The target is the DUF3168 domain-containing protein, and the binder is a nanobody, numbered straight along the chain shown rather than by an antibody scheme.

Target: MLLSEVREYLKTKIECPQWYIGKIDATKEQCIGIYSIRGPRNHIALGGLENTSYSTKAISILVHWGKNANIAEQKAQEVFNVLFGQDAVIGGKRVIDFKMITTEPIGVGTDKNNIYEYVIEVNIIHER

Starting nanobody: EVQLVESGGGLVQAGGSLRLSCVASGITGSLIFMAWYRQPPGNERDWVATIAIRRTDYADSVKGRFTVSRDNAKNTLYLQMNSLEPEDTATYYCWDQKRDIWGQGTLVTVSS

The predicted pose of the binder on its target:
Amino acid sequence: MLLSEVREYLKTKIECPQWYIGKIDATKEQCIGIYSIRGPRNHIALGGLENTSYSTKAISILVHWGKNANIAEQKAQEVFNVLFGQDAVIGGKRVIDFKMITTEPIGVGTDKNNIYEYVIEVNIIHER
Amino acid sequence: EVQLVESGGGLVQAGGSLRLSCVASGITGSLIFMAWYRQPPGNERDWVATIAIRRTDYADSVKGRFTVSRDNAKNTLYLQMNSLEPEDTATYYCWDQKRDIWGQGTLVTVSS
Repeated sequence: MLLSEVREYLKTKIECPQWYIGKIDATKEQCIGIYSIRGPRNHIALGGLENTSYSTKAISILVHWGKNANIAEQKAQEVFNVLFGQDAVIGGKRVIDFKMITTEPIGVGTDKNNIYEYVIEVNIIHER
Repeated sequence: EVQLVESGGGLVQAGGSLRLSCVASGITGSLIFMAWYRQPPGNERDWVATIAIRRTDYADSVKGRFTVSRDNAKNTLYLQMNSLEPEDTATYYCWDQKRDIWGQGTLVTVSS
């Protein structure tokens, strides 16, 4: 599963002026970045790849959302809610579960431009 | 702007320990998506460990021996390396994934 496929799914659910993969442009007042946290790794069950029916994509989502803390928190919660407990198809693959590693959006303060930032960490468990 | 500087490398005997530091300067905000990589002599850069908000992960070759940690008050990332083996000989780099910035590296040599 590609980060760009995750971005396209989120774009169908969330209004956001700018989306980024693997970085952000911090000069934007409102944007969302999608990051892969792990190095290259395949989950292999005993008996090799042909015996597994699902894969896991571990991502972090950075919500970089303006100078009002309440608005930024509400946006981060909106992003969390389009994942937690939802059914989805991403990149033509059925999502079995969104395993939320962060049980809520985690506020990480402001950046150098006084923009509030929140992080959501999730494992996307999906069909191969 | 933002710079990452690794330190704490050196020569150590097999079975020994080292603690690497990665100090971020010019940063405003938190270190949130950080990693350690290593490049053995004559080889490609290999992933070692990642630290995010609520999770850490390790390459299988170092799991149980290495520990990554972060001190956001000091803008510093750490790698505690125990039970070092000659195969751990490499230049170790920190990576700020959010900003896509690498440090210059610090050399670790493990003698038998």

Nothing here has been measured in a lab: the structures and the effects on binding are all computed.

Start with Gln97Met, in the third CDR loop. Following this substitution, the binder is predicted to bind the target more strongly. In the parent, Gln97 lies against the target's Tyr35 and its side chain hydrogen-bonds to the backbone of Ser36. Met97 gives up that bond and touches Gly22, Tyr35, Ser36 and Ile37 only lightly. My inference is that an apolar side chain suits the space beside Tyr35 and Ile37 better than an amide does. Met97 is carried forward into the new parent.

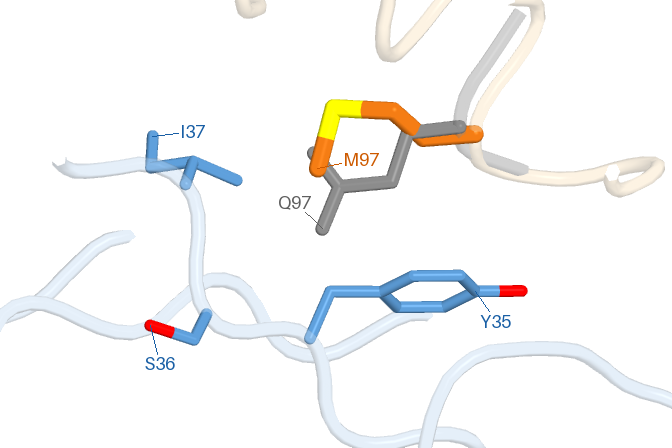
Gln97Met in close-up, with the old side chain in gray, the new one in orange and the target's Tyr35, Ser36 and Ile37 in blue. Each close-up shows one of several predicted models, with close polar atoms joined by dashes; the discussion ignores those that don't recur across predictions.

Next come two substitutions in the second CDR loop, Thr50Leu and Ile53Asp. The pair is worth a look, because it is predicted to impair binding to the target severely. In the parent, Thr50 rests on the target's Ile37 and its side chain hydrogen-bonds to that residue's backbone. Ile53 sits against Ile106 and Val119, while its own backbone bonds to Glu121. The model gives no trustworthy placement for either new residue, so their contacts can't be read. A plausible reason is that Asp53 puts a negative charge among apolar residues and near Glu121, but the pair can't tell us how much Leu50 contributes. The parent stays.

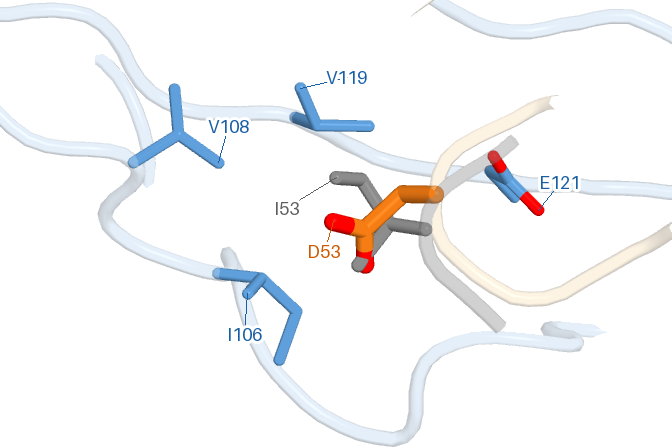
Ile53Asp in close-up, with the target's Ile106, Val108, Val119 and Glu121.

Now Ile53Leu with Tyr58Lys, both in the second CDR loop. It is binding to the target that is assessed for this variant, and it is predicted to bind about as strongly as the parent. Leu53 keeps the contacts with Ile106 and Val119, adds Val108, and retains the backbone bond to Glu121. Tyr58 has a backbone bond to the target's Arg41, whereas Lys58 has no lasting contact. Leucine is as apolar as isoleucine and about the same size, which probably explains why position 53 tolerates it. Neither substitution is kept.

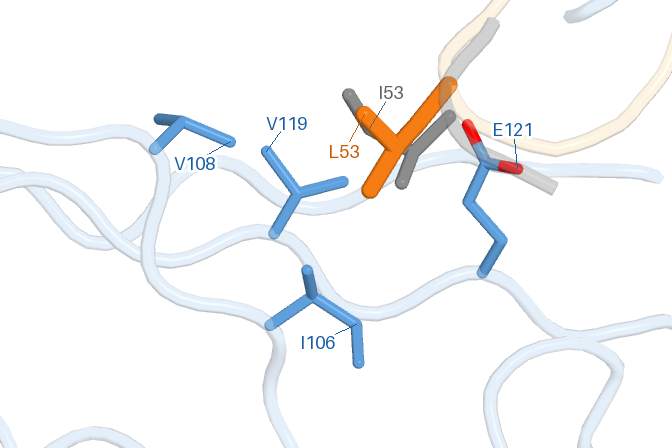
Ile53Leu in close-up, with the target's Ile106, Val108, Val119 and Glu121.

The same loop gets Arg54Leu and Arg55Gln. Relative to the parent, this pair is predicted to make the interaction with the target stronger. Leu54 still lies against Thr102, now also meets Ile101, and keeps its backbone bond to Glu121. Arg55 touches Ile37, Ile101 and Glu121, and its side chain bonds to Asn123 and to the backbone of Ile59. Gln55 holds on to Ile37, Ile101 and the Asn123 bond, swaps the Ile59 bond for a backbone bond to Glu121, and no longer rests on Glu121. Apolar Leu54 probably suits Ile101 better than a charged arginine does, though the two effects aren't separated. Both substitutions go into the new parent.

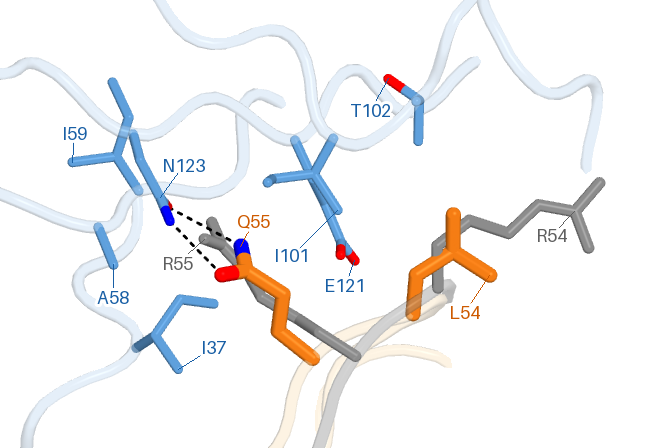
Arg54Leu and Arg55Gln in close-up, with the target's Ile37, Ala58, Ile59, Ile101, Thr102, Glu121 and Asn123.

Arg99Asn is a single change in the third CDR loop. Where it is made, this binder's predicted affinity slips. Neither Arg99 nor Asn99 has a lasting contact with the target. Elsewhere, Thr28 loses Asp111, Trp47 loses Arg38 and the Thr50 side chain loses its bond to the backbone of Ile37, while Ala52 gains Ile37 and Ile53 gains Glu121. Those are shifts at a distance, and the contacts don't show how residue 99 would cause them. The parent keeps Arg99.

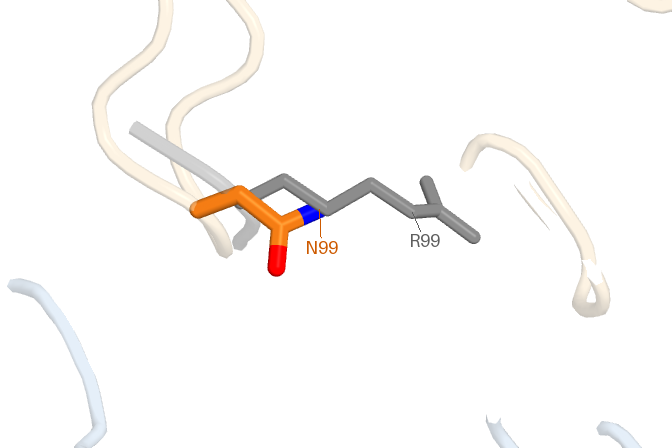
Arg99Asn in close-up, where no target residue is close enough to be drawn.

Back in the second CDR loop, take Thr50Asp with Leu54Arg. Should both be made, recognition of the target is predicted to deteriorate sharply. Asp50 bonds to the backbone of Arg38 instead of Ile37 and no longer rests on Ile37. Arg54 keeps its backbone bond to Glu121 but loses the side-chain contacts with Ile101 and Thr102. Asp100 gains a salt bridge with the target's Lys23, which evidently doesn't make up for the rest. The likely problem is charge placed where the parent has neutral side chains beside isoleucines, though the pair doesn't say which position matters more. The parent is unchanged.

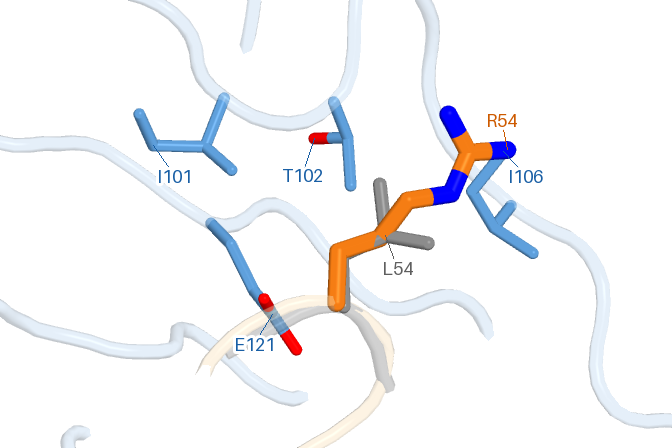
Leu54Arg in close-up, with the target's Ile101, Thr102, Ile106 and Glu121.

The next variant joins Ile53Lys in the second CDR loop to Lys98Val in the third. Following these substitutions, the binder is predicted to bind the target far more weakly. In the parent, Ile53 lies against Val119 with a backbone bond to Glu121, and Lys98 covers Leu62 while forming a salt bridge with Glu117. The model is too unsure of the new arrangement to say what Lys53 or Val98 touches. Valine has no charge with which to pair with Glu117, so losing that salt bridge is a reasonable suspect, but Lys53 may be just as much to blame. Neither is kept.

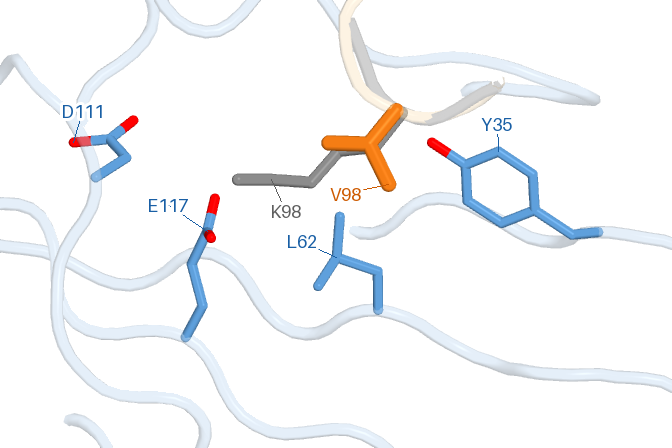
Lys98Val in close-up, with the variant laid onto the earlier design's pose and the target's Tyr35, Leu62, Asp111 and Glu117 shown.

In the first CDR loop, consider Ile32Val and Phe33Tyr. The pair is worth a look, because it is predicted to impair binding to the target. Val32 stays against Val108, as Ile32 did. Phe33 spans Tyr35, Ser60, Leu62 and Val119; Tyr33 keeps Tyr35 and Ser60 and gains a hydrogen bond to Ser60, but drops Leu62 and Val119. Thr50 also loses its contact with Ile37 and its bond there. Tyrosine's added hydroxyl may be a poor match for the apolar Leu62 and Val119, although this variant alone can't clear Val32. The parent stays.

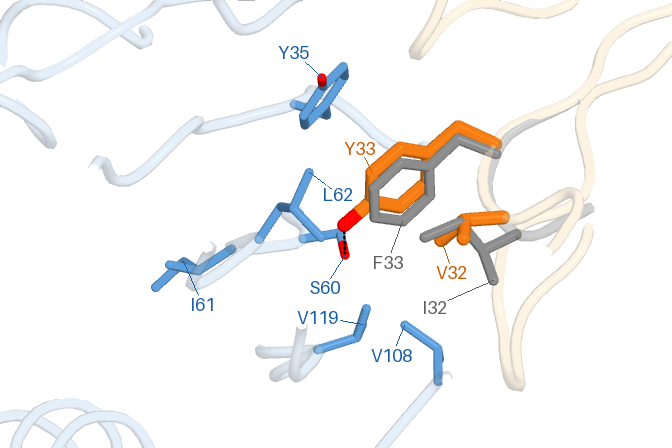
Ile32Val and Phe33Tyr in close-up, with the target's Tyr35, Ser60, Ile61, Leu62, Val108 and Val119.

Ile53Val is tried alone. It is binding to the target that is assessed for this variant, which is predicted to bind about as strongly as the parent. Val53 still meets Val119 and keeps the backbone bond to Glu121. Nearby, the Gln55 side chain trades its bond with Asn123 for one to the backbone of Ile59. Valine is slightly smaller but equally apolar, which probably accounts for the even result. Ile53 remains in the parent.

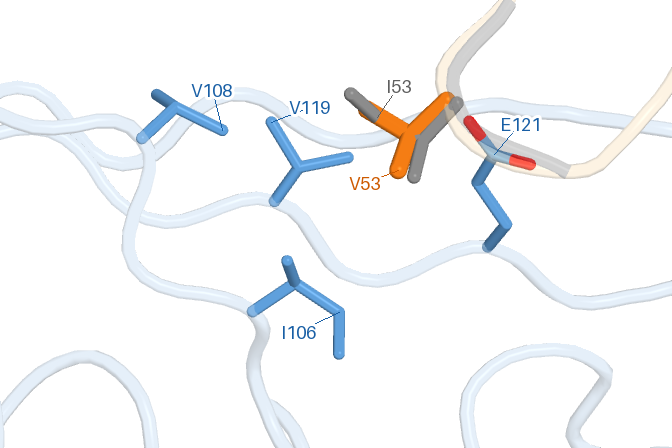
Ile53Val in close-up, with the target's Ile106, Val108, Val119 and Glu121.

Two first-loop substitutions follow, Ser30Arg and Phe33Ile. Relative to the parent, the pair is predicted to make the interaction with the target stronger. Ser30 only grazes Val108, while Arg30 rests firmly on it. Ile33 keeps Tyr35 but gives up Ser60, Leu62 and Val119. Around them, Ile32 gains Val119, Ile53 gains Ile106 and Ala52 gains Ile37. The longer Arg30 side chain offers more surface to Val108, which may help; what Ile33 adds can't be isolated. Both are carried into the new parent.

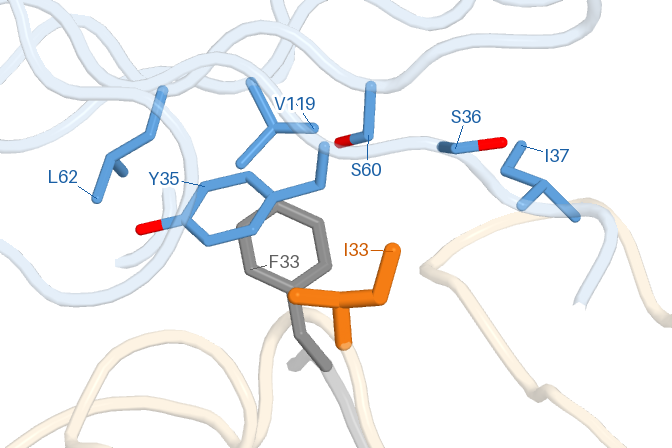
Phe33Ile in close-up, with the target's Tyr35, Ser36, Ile37, Ser60, Leu62 and Val119.

Gln55Pro and Asp57Met both fall in the second CDR loop. Where they are made, this binder's predicted affinity drops steeply. Pro55 still touches Ile37 and Ile101, and adds Glu121, but both the backbone bond to Glu121 and the side-chain bond to Asn123 vanish. Asp57 forms a salt bridge with the target's Arg38; Met57 merely lies against Gly39. Proline's side chain can't hydrogen-bond and methionine carries no charge, so lost polar pairing is the likely reason, with the shares unknown. The parent stays.

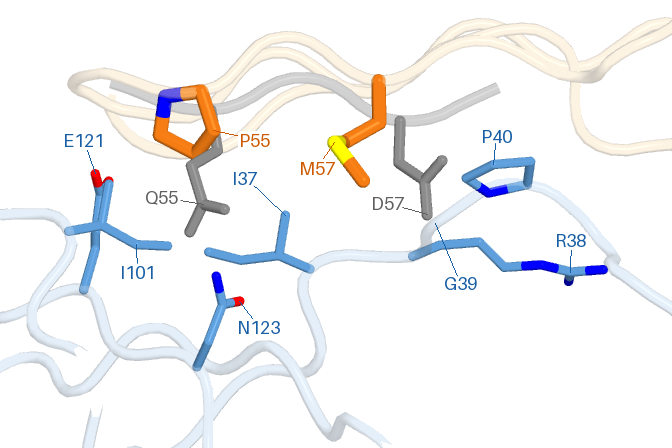
Gln55Pro and Asp57Met in close-up, with the target's Ile37, Arg38, Gly39, Pro40, Ile101, Glu121 and Asn123.

Another pair is Ile33Phe, which restores the starting residue in the first loop, and Gln55Leu. Should both be made, recognition of the target is predicted to deteriorate sharply. Phe33 regains Ser60, Leu62 and Val119 beside Tyr35. Leu55 keeps Ile37, Ile101 and its backbone bond to Glu121, and adds contact with the Glu121 side, but loses the Asn123 bond. So more contacts don't mean a better prediction here. Leucine's inability to hydrogen-bond through its side chain is one likely cost, though Phe33 could contribute. Neither is kept.

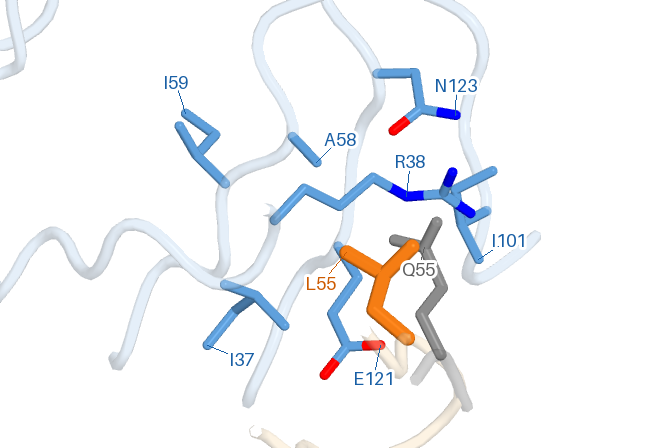
Gln55Leu in close-up, with the target's Ile37, Arg38, Ala58, Ile59, Ile101, Glu121 and Asn123.

Ile32Leu in the first loop is paired with Asp57Arg in the second. Following these substitutions, the binder is predicted to bind the target more weakly. Leu32 keeps Val108 and Val119 and even adds Leu62. Arg57 loses the salt bridge with Arg38 and lies against Ile37 instead. Putting a positive charge near the target's Arg38 is the more obvious liability, but the pair doesn't prove it. The parent is unchanged.

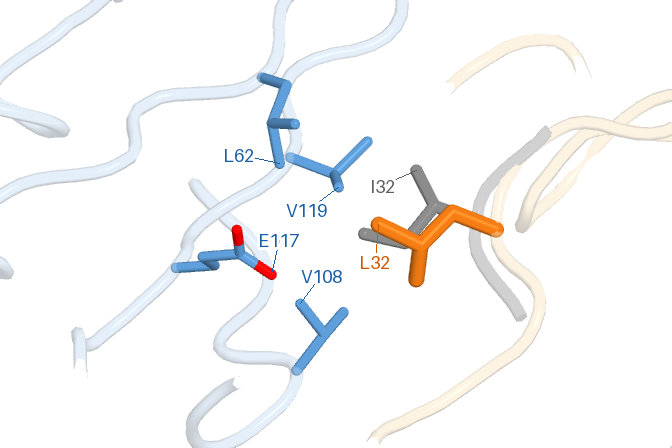
Ile32Leu in close-up, with the target's Leu62, Val108, Glu117 and Val119.

Ile32Val now appears alone. It is worth a look, because it is predicted to leave binding to the target about where it was. Val32 keeps Val119 but loses Val108, and Ala52 loses Ile37. Both side chains are apolar and similar in size, which probably explains the tolerance. It also makes Phe33Tyr the likelier culprit in the earlier pair, with the caution that the parent has changed since. Ile32 stays.

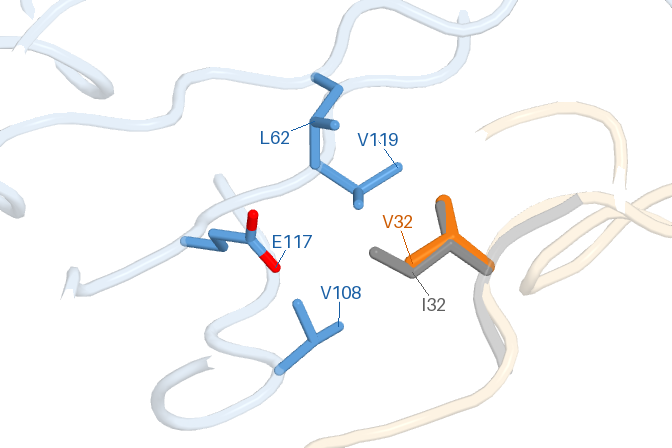
Ile32Val in close-up, with the target's Leu62, Val108, Glu117 and Val119.

Arg30Pro in the first loop comes with Thr50Phe in the second. It is binding to the target that is assessed for this variant, and it is predicted to bind far less strongly than the parent. Pro30 still rests on Val108. Phe50 covers Ile37, Arg38 and Gly39, but the side-chain bond to the backbone of Ile37 is gone. Phenylalanine is bulky and can't make that bond, a likely handicap, though Pro30 isn't ruled out. The parent stays.

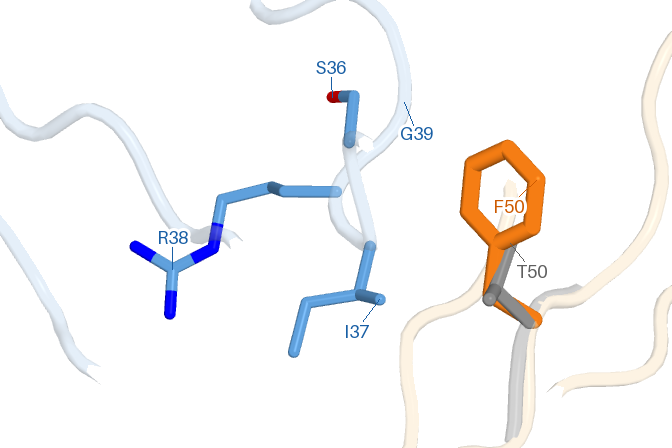
Thr50Phe in close-up, with the target's Ser36, Ile37, Arg38 and Gly39.

Ala52Gly and Gln55Gly both trim the second CDR loop. Relative to the parent, they are predicted to make the interaction with the target much weaker. Ala52 lies against Ile37, while Gly52 just brushes Glu121. Gln55 loses everything: Ile37, Ile101 and the bonds to Glu121 and Asn123. Glycine has no side chain to replace those contacts, which probably explains much of the loss, though not how it divides. Neither is kept.

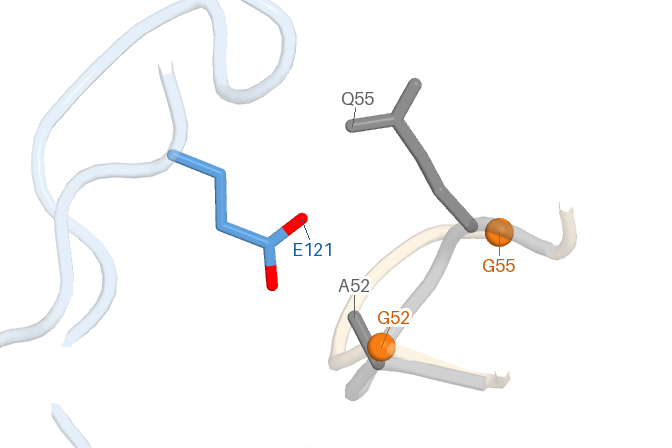
Ala52Gly and Gln55Gly in close-up, with the old binder laid onto the new pose and the target's Glu121 shown.

The overall best is therefore the Ser30Arg and Phe33Ile variant, which also carries Gln97Met, Arg54Leu and Arg55Gln. It is predicted to bind far better than the starting nanobody.

Final nanobody: EVQLVESGGGLVQAGGSLRLSCVASGITGRLIIMAWYRQPPGNERDWVATIAILQTDYADSVKGRFTVSRDNAKNTLYLQMNSLEPEDTATYYCWDMKRDIWGQGTLVTVSS

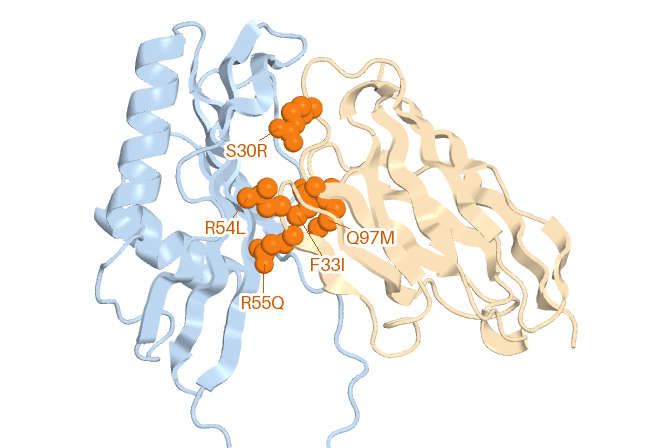
The whole final complex, with the target in pale blue, the binder in pale orange and the side chains that differ from the start as orange spheres.

So what does this target want from a binder? The predictions favor a second CDR loop that is apolar in some places and polar in others. Position 53 wants an aliphatic side chain against Val119 and Ile106: valine alone holds level, leucine does so in a pair, and the pairs with aspartate or lysine fall far behind. Position 50 favors threonine, small and able to bond to the backbone of Ile37; leucine, aspartate and phenylalanine all sit in heavily losing pairs. At 54, leucine beside Ile101 and Thr102 looks better than arginine. At 55, glutamine combines contact with Ile37 and Ile101 with polar bonding, and proline, leucine and glycine all feature in large losses. Keep Ala52 as well, with the same caution about pairs.

Charge should be matched. Asp57 faces Arg38 and Lys98 faces Glu117, so avoid neutral or like-charged replacements there, even though only pairs have tested them. In the first loop, keep 32 aliphatic; Arg30 with Ile33 is the favored combination, though neither is proven separately. In the third, Met97 is favored on its own evidence, and Arg99 is best left alone for reasons the contacts don't reveal. Above all, don't just count contacts: several variants gain some and are still predicted to bind worse.